Interviewer: The target is a bacterial integron cassette protein, with this sequence: MKSEQLGKDTSVRVLGVNPLGLWLLADNEEHFLSFEEFPWFQSAPVKAVFNVEKQGRSGFCWPDLDVDLTLDGIKNPDKYPLKAKH

The starting design is a minibinder of 70 residues: SNYTHLLSKEEIRDVKRALRIMVGNPGVTDIDIIKVMIKWAIEIAKKKGVYAYLIILALDALFQKVKREQ

Predicted structure:
Amino acid sequence: MKSEQLGKDTSVRVLGVNPLGLWLLADNEEHFLSFEEFPWFQSAPVKAVFNVEKQGRSGFCWPDLDVDLTLDGIKNPDKYPLKAKH
Amino acid sequence: SNYTHLLSKEEIRDVKRALRIMVGNPGVTDIDIIKVMIKWAIEIAKKKGVYAYLIILALDALFQKVKREQ
């Protein structure tokens, strides 16, 4: 697989989804984002879930879902229990 | 194709044994099994230095095979 978007940061992508969440590859680190902790993704279209962009130094944006997460928020979801909802 | 080659023969044997027990238990749902497999994939991936996403594909292949045997 090769990145074809001019200027798009290839250090972030969704590797796949299963019934319980999604696998995110960020800066060569793998993270599982469960639907229990990140419920915005559970009813989202698959195309929207796979459309992720790096946002700043340590953030990520799903523009089709209006979801913004930081790496710290992904690693420590209990630390940020009142996340933005759409 | 089939990602089970990422697992050792010993791992495959142990995983299949555990899956058979869970699949054979009417009180255990497929969702319960997937939760267990996610935890296994994370731990196996750490030991092998590969992505858990690939390990989960191998585990799911074993899970589907065990289901067909039942």
């Amino acid at each position: 697989m090769k990145s074809e978007q001019l200027g798009k940061d290839t250090s972030v992508r969704v590797l796949g989804v299963n019934p319980l969440g999604l696998w995110l590859l960020a800066d060569n680190e793998e993270h599982f984002l469960s639907f229990e902790e990140f419920p915005w993704f559970q009813s989202a279209p698959v195309k929207a879930v796979f459309n992720v962009e790096k946002q700043g130094r340590s953030g990520f944006c799903w523009p089709d879902l209006d979801v913004d997460l930081t790496l710290d928020g992904i690693k420590n979801p209990d630390k940020y229990p009142l996340k933005a909802k759409h | 194709s089939n990602y089970t080659h990422l697992l050792s023969k010993e791992e495959i044997r142990d995983v299949k044994r555990a899956l058979r027990i869970m699949v054979g238990n009417p009180g255990v749902t497929d969702i319960d099994i997937i939760k267990v497999m996610i935890k296994w994939a994370i731990e196996i991936a750490k030991k092998k230095g590969v992505y858990a996403y690939l390990i989960i594909l191998a585990l799911d292949a074993l899970f589907q095979k065990v289901k067909r045997e039942q």

Designer: Every structure and outcome here is a computed prediction, and none is a laboratory measurement.

Interviewer: The first round is Y51S+I56D. How does it compare with the starting design, our baseline?

Designer: Predicted binding is reduced. In the baseline, the binder's loop residue Y51 rests against target L25 and E30, while I56 in helix 4 touches target W23. Both replacements are more polar, and the variant has no reliable placement on the target. Lost hydrophobic contact may be the cause, but this pair cannot assign it to either mutation.

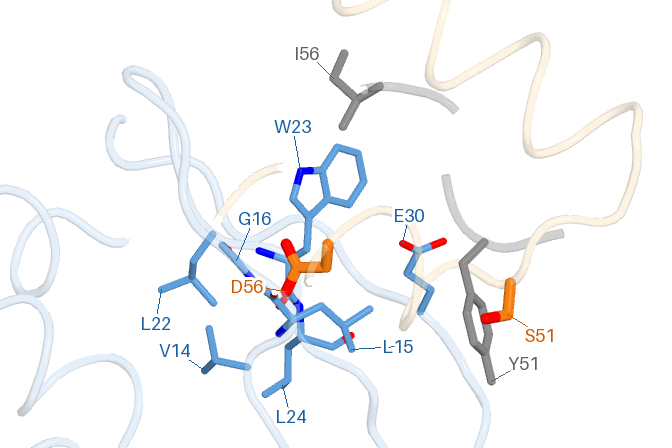
Y51S+I56D overlaid on the baseline pose, with old side chains gray, new ones orange and target residues, including W23 and E30, blue. The close-ups each come from a single predicted structure, whose polar contacts are dashed; the text follows the consensus of the predictions, so the two can differ.

Interviewer: What about K35Y+Y53V?

Designer: It scores below the baseline. Binder K35, in helix 3, lies against target L20. Binder Y53, in helix 4, contacts target L15, G16 and W23, and hydrogen bonds to the L15 backbone, while its own backbone bonds to target E30. Valine lacks tyrosine's reach and hydroxyl, though the new pose is too uncertain to show what is lost.

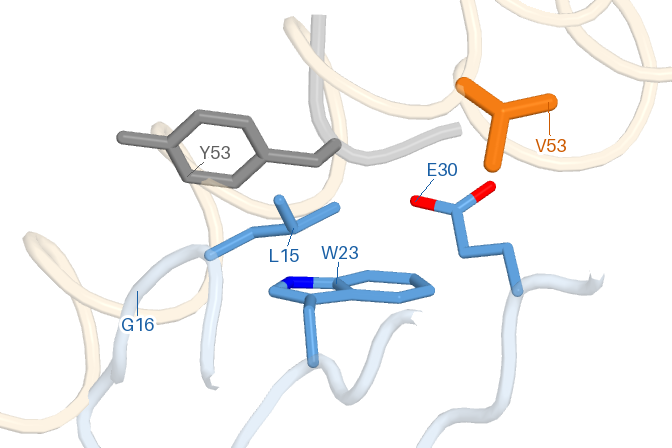
Y53V overlaid on the baseline pose beside target L15, G16, W23 and E30.

Interviewer: And I34F+K35R?

Designer: Predicted binding is essentially unchanged, so the baseline stays. In helix 3, binder I34 touches target P19 and L20, and phenylalanine reaches N18 as well. Arginine at 35 preserves both the positive charge and the L20 contact. Elsewhere, binder I56 loses its contact with target W23, so gains and losses may cancel.

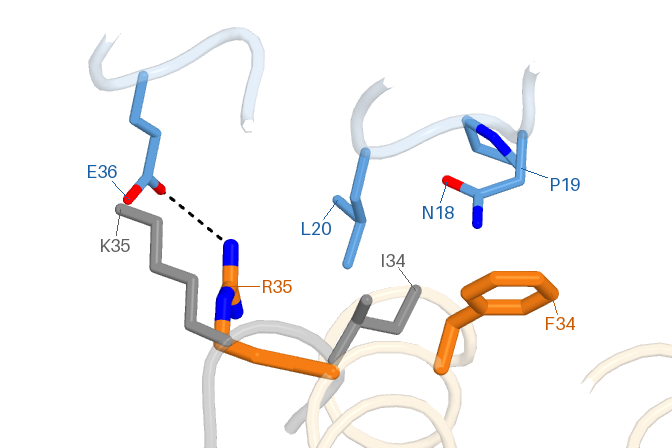
I34F+K35R with target N18, P19, L20 and E36.

Interviewer: What does I56D do alone?

Designer: Predicted affinity falls. Isoleucine lies against target W23, and with aspartate the binder cannot be placed with confidence. In this baseline, the surrounding contacts may be too weak to support trading a hydrophobic side chain for a charged one.

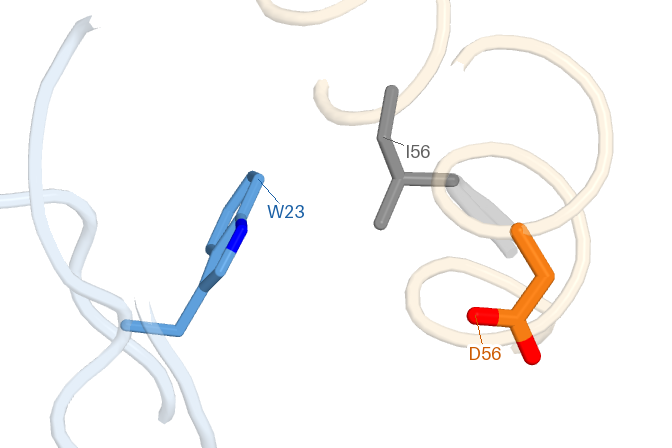
I56D overlaid on the baseline pose next to target W23.

Interviewer: How does I31A+Y53I fare?

Designer: It is expected to be a weaker binder. Alanine shortens binder I31, a helix 3 contact for target L20. Isoleucine keeps position 53 hydrophobic but has neither the flat ring that covers target G16 nor the hydroxyl that bonds to L15. No dependable pose emerges, and either mutation could be responsible.

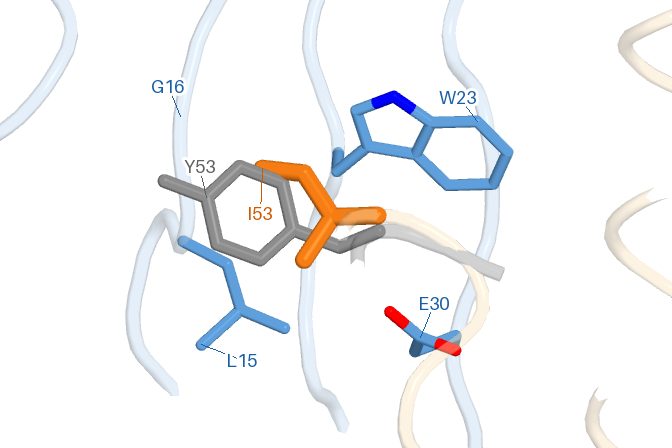
Y53I with target L15, G16, W23 and E30.

Interviewer: Next is Y51S+A52P.

Designer: That scores about level with the baseline and is not kept. Serine gives up the tyrosine's packing against target L25 and E30 but hydrogen bonds to E30. Binder A52, in helix 4, touches target W23 and makes a backbone hydrogen bond to E30. Proline touches both but has no amide hydrogen to donate. Binder I31 also loses target L20, and binder I38 loses W23. The new contacts may offset these losses.

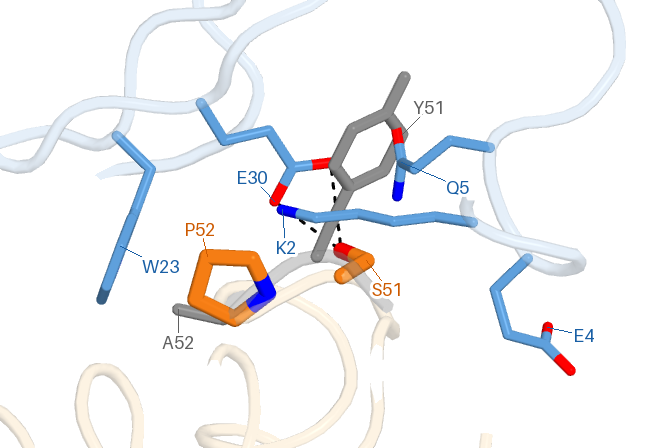
Y51S+A52P near target W23 and E30, with the old binder overlaid on the new pose.

Interviewer: What happens with Y53R?

Designer: Predicted binding is reduced, and the binder's position becomes uncertain. This round isolates position 53. Arginine is long and can donate hydrogen bonds, but a flexible, charged chain is probably a poor substitute for a ring lying across target L15, G16 and W23.

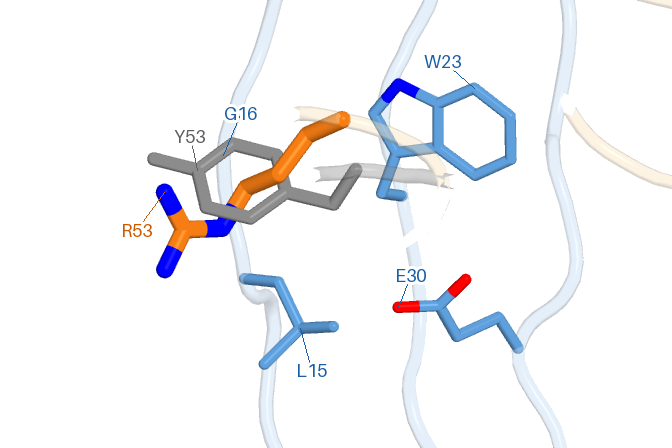
Y53R with target L15, G16, W23 and E30.

Interviewer: And K35A+Y51F?

Designer: The pair scores below the baseline. Alanine removes the charge at binder position 35 and most of the chain that meets target L20. Phenylalanine removes only the hydroxyl from the ring beside target L25 and E30. The first is the larger chemical change, but there is no trustworthy pose, and their effects cannot be separated.

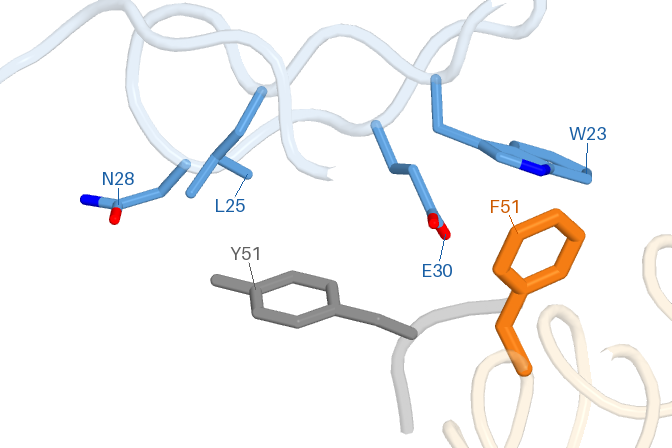
Y51F overlaid on the baseline pose near target W23, L25, N28 and E30.

Interviewer: What about K35Y by itself?

Designer: Predicted affinity drops. Lysine lies along target L20, and although tyrosine could in principle pack against a leucine, no clear binding arrangement results. The position may need lysine's flexibility, its positive charge, or both.

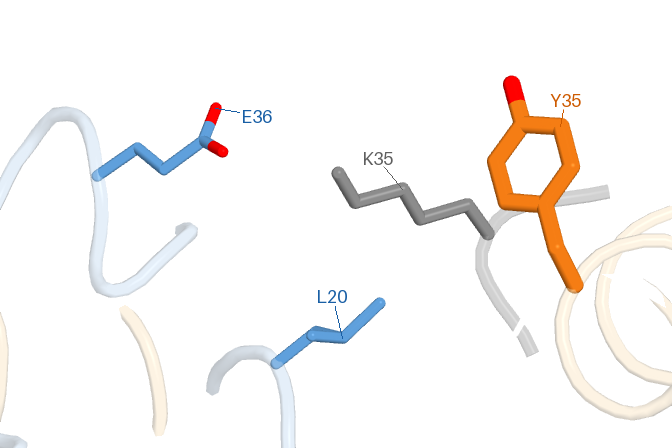
K35Y overlaid on the baseline pose beside target L20 and E36.

Interviewer: How does I38S+Y53N come out?

Designer: A weaker binder is expected. From helix 3, binder I38 touches target L20, W23 and F32, a hydrophobic cluster that a small, polar serine would cover poorly. Asparagine at 53 also removes the ring beside target L15 and G16. Both plausibly thin the interface, though the variant's contacts cannot be read reliably.

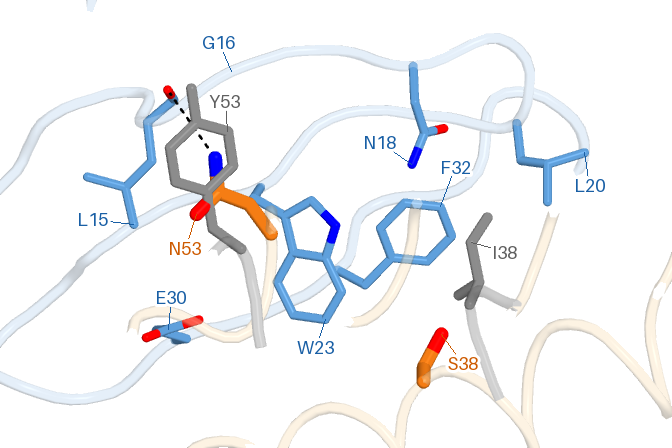
I38S+Y53N with target residues including L15, G16, L20, W23 and F32.

Interviewer: And I38M+Y53N?

Designer: This also scores below the baseline, with no settled pose. Methionine keeps binder position 38 hydrophobic, which should suit target L20, W23 and F32 better than serine does. That casts suspicion on the shared Y53N, but methionine may carry a cost of its own.

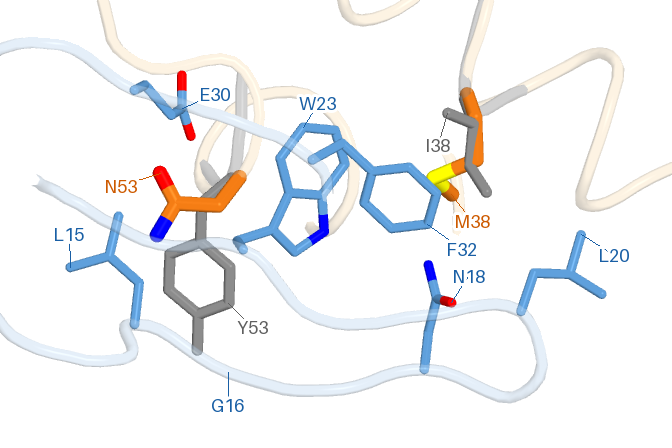
I38M+Y53N overlaid on the baseline pose near target L15, G16, L20, W23 and F32.

Interviewer: What does A52T do?

Designer: It reduces predicted binding. The binder's alanine sits against target W23 while its backbone bonds to target E30. A branched threonine might crowd that close approach, but the modelled placement is too doubtful to confirm it.

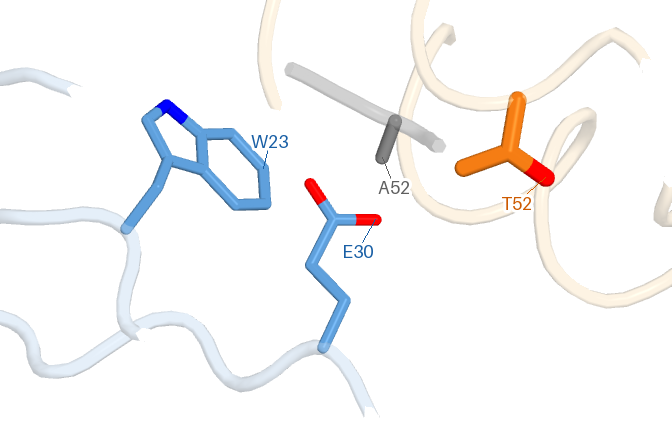
A52T overlaid on the baseline pose beside target W23 and E30.

Interviewer: How about K35W?

Designer: Predicted affinity falls, and the binder finds no convincing position. Like tyrosine, tryptophan replaces the slender, charged chain beside target L20 with a bulky neutral ring. Together, the two results suggest that extra aromatic surface is no substitute for lysine here.

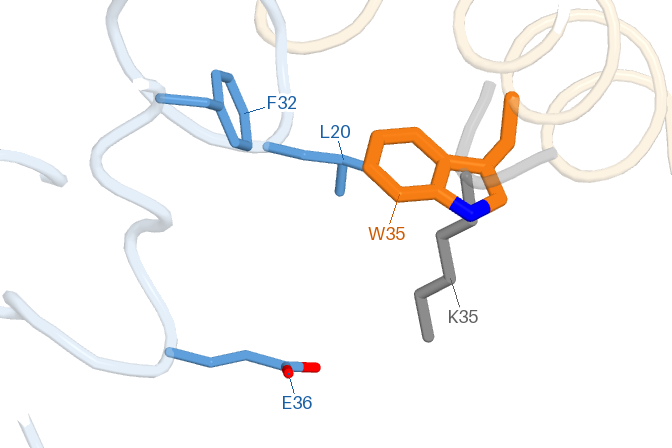
K35W overlaid on the baseline pose near target L20, F32 and E36.

Interviewer: What comes of I42F+Y51S?

Designer: Predicted binding is greatly improved, and this becomes the baseline. Binder I42, in helix 3, touches only target W23, whereas phenylalanine reaches W23, E30, H31 and F32. Serine at 51 trades packing against target L25 and E30 for a hydrogen bond to E30, and binder A52 loses its W23 contact. The ring's wider coverage of the target strands is a plausible source of the gain, but I42F never appears alone, so the credit belongs to the pair.

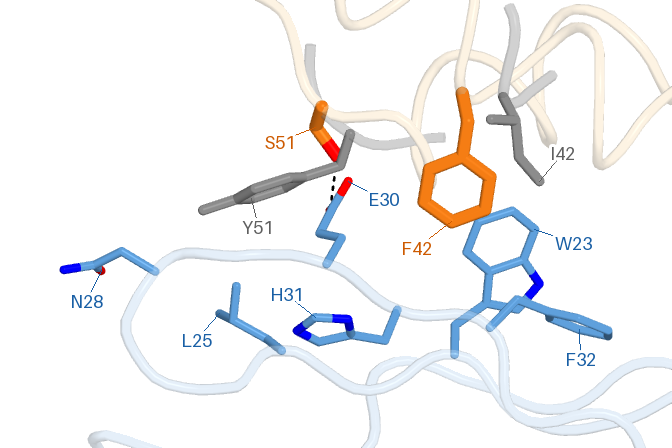
I42F+Y51S with target W23, L25, N28, E30, H31 and F32.

Interviewer: What does I56D do on this baseline?

Designer: Predicted affinity rises, and the mutation is carried forward with I42F+Y51S. Aspartate keeps the isoleucine's contact with target W23 and adds a hydrogen bond, presumably to the indole NH. Binder A41 and A52 also gain contacts with W23. The same mutation lowers predicted binding in the starting design, so context matters. Perhaps F42 and S51 hold the binder where aspartate can make that bond.

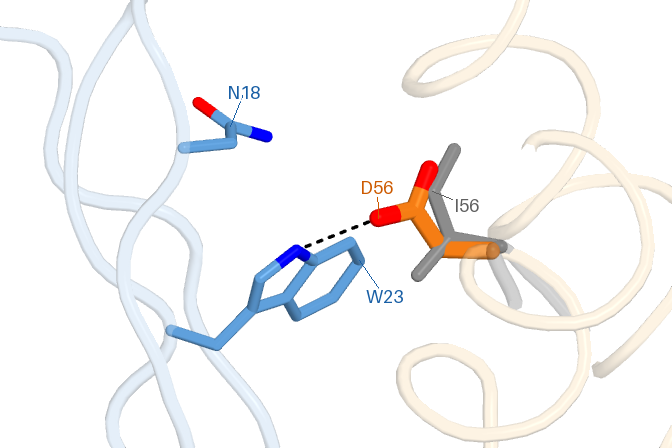
I56D with target N18 and W23.

Interviewer: Next is F42E+D56Q.

Designer: It scores below the new baseline. Binder F42 lies against target W23, H31 and F32, while glutamate only grazes W23 and F32. Glutamine at 56 still touches W23 but lacks the hydrogen bond, and binder A41 loses its W23 contact. A charged group probably suits the aromatic patch poorly, though the missing bond may contribute too.

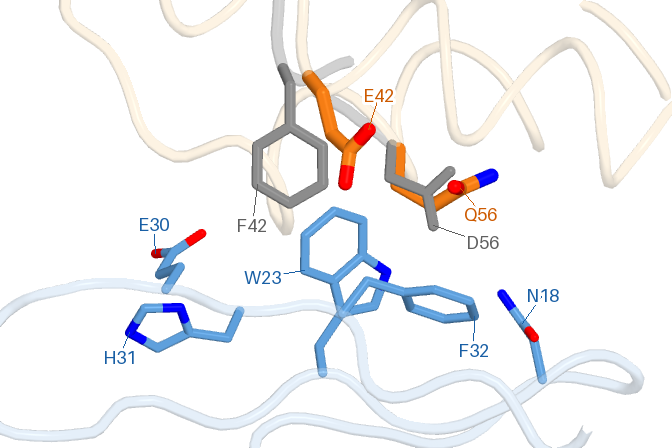
F42E+D56Q with target N18, W23, E30, H31 and F32.

Interviewer: And I38W+S51R?

Designer: That is expected to be a much weaker binder. Tryptophan may be too large for the space binder I38 fills among target L20, W23 and F32. Arginine could in principle pair with target E30, but it replaces a compact serine that already bonds there. With no credible pose, neither explanation can be singled out.

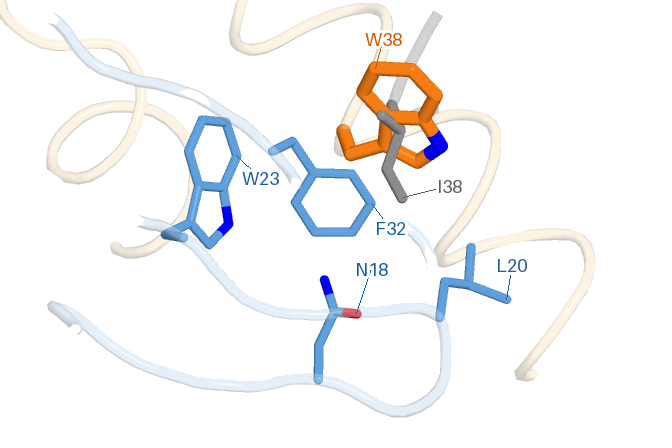
I38W with target N18, L20, W23 and F32.

Interviewer: What happens with K35E?

Designer: Predicted affinity falls sharply. In the current baseline, binder K35 both touches target L20 and forms a salt bridge with target E36. Glutamate reverses the charge, and the complex is no longer well defined. Repulsion from E36 is a reasonable inference, and a preference for positive charge fits the other variants at 35.

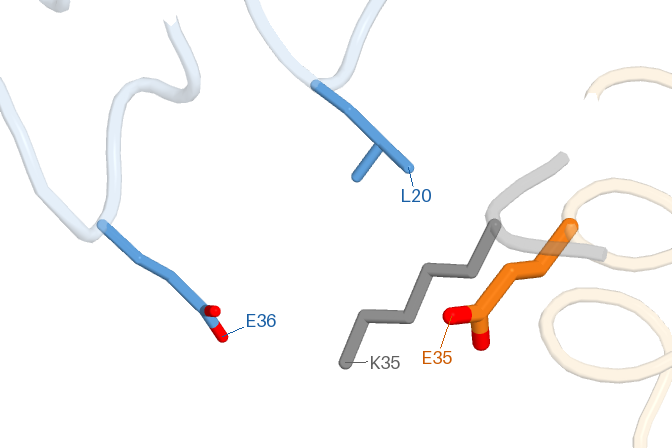
K35E overlaid on the baseline pose beside target L20 and E36.

Interviewer: How does S51N+Y53F do?

Designer: Predicted binding is greatly reduced. Asparagine at binder position 51 touches target E30 without making serine's hydrogen bond. Phenylalanine at 53 keeps the contacts with target L15 and W23 and the backbone bond to E30, but loses the G16 contact and the bond to the L15 backbone. These hydrogen bonds probably help fix the binder in place, though their separate contributions are unknown.

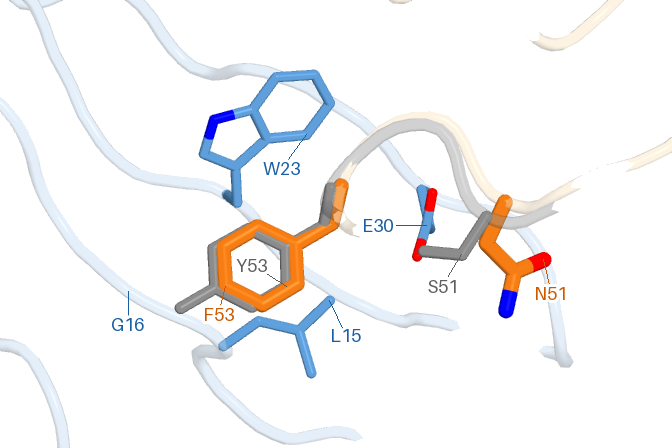
S51N+Y53F with target L15, G16, W23 and E30.

Interviewer: Which design ranks highest overall?

Designer: The one carrying I42F+Y51S+I56D, which scores far above the starting design and has a confidently predicted interface. Its sequence is: SNYTHLLSKEEIRDVKRALRIMVGNPGVTDIDIIKVMIKWAFEIAKKKGVSAYLIDLALDALFQKVKREQ

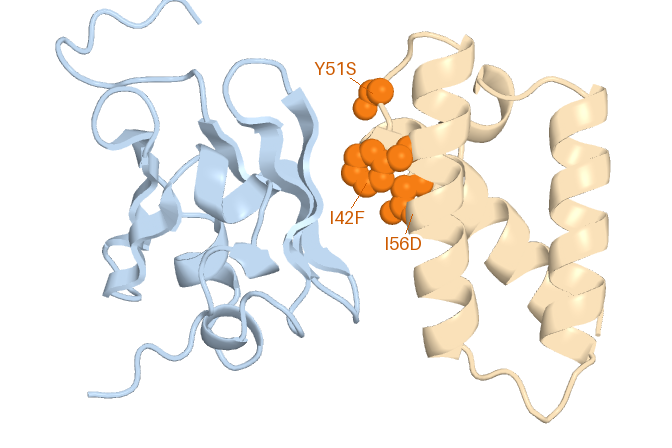
The whole final complex, with the target pale blue, the binder pale orange and the side chains that differ from the start as orange spheres.

Interviewer: So what does this target want from a binder?

Designer: The predictions favor surrounding target W23 with binder helices 3 and 4, using I38, A41, F42, A52, Y53 and D56. Position 38 appears to suit a medium-sized hydrophobic side chain, and position 42 an aromatic ring that extends to target H31 and F32. Nearby, hydrophobic residues at binder positions 31 and 34 cover the target loop around L20, while a flexible, positively charged residue at 35 can reach target E36.

They also favor well-placed hydrogen bonds around that core: from the binder's Y53 hydroxyl to the target L15 backbone, and from binder S51 and the backbone of 52 and 53 to target E30. Aspartate at 56 adds one with target W23, but it helps only in the design that already has F42 and S51.

The changes to avoid are replacing Y53, putting an aromatic or acidic residue at 35, and putting threonine at 52. On the less direct evidence of paired mutations, the predictions also disfavor a very small or very large side chain at 38, an acid at 42, and asparagine or arginine in place of S51.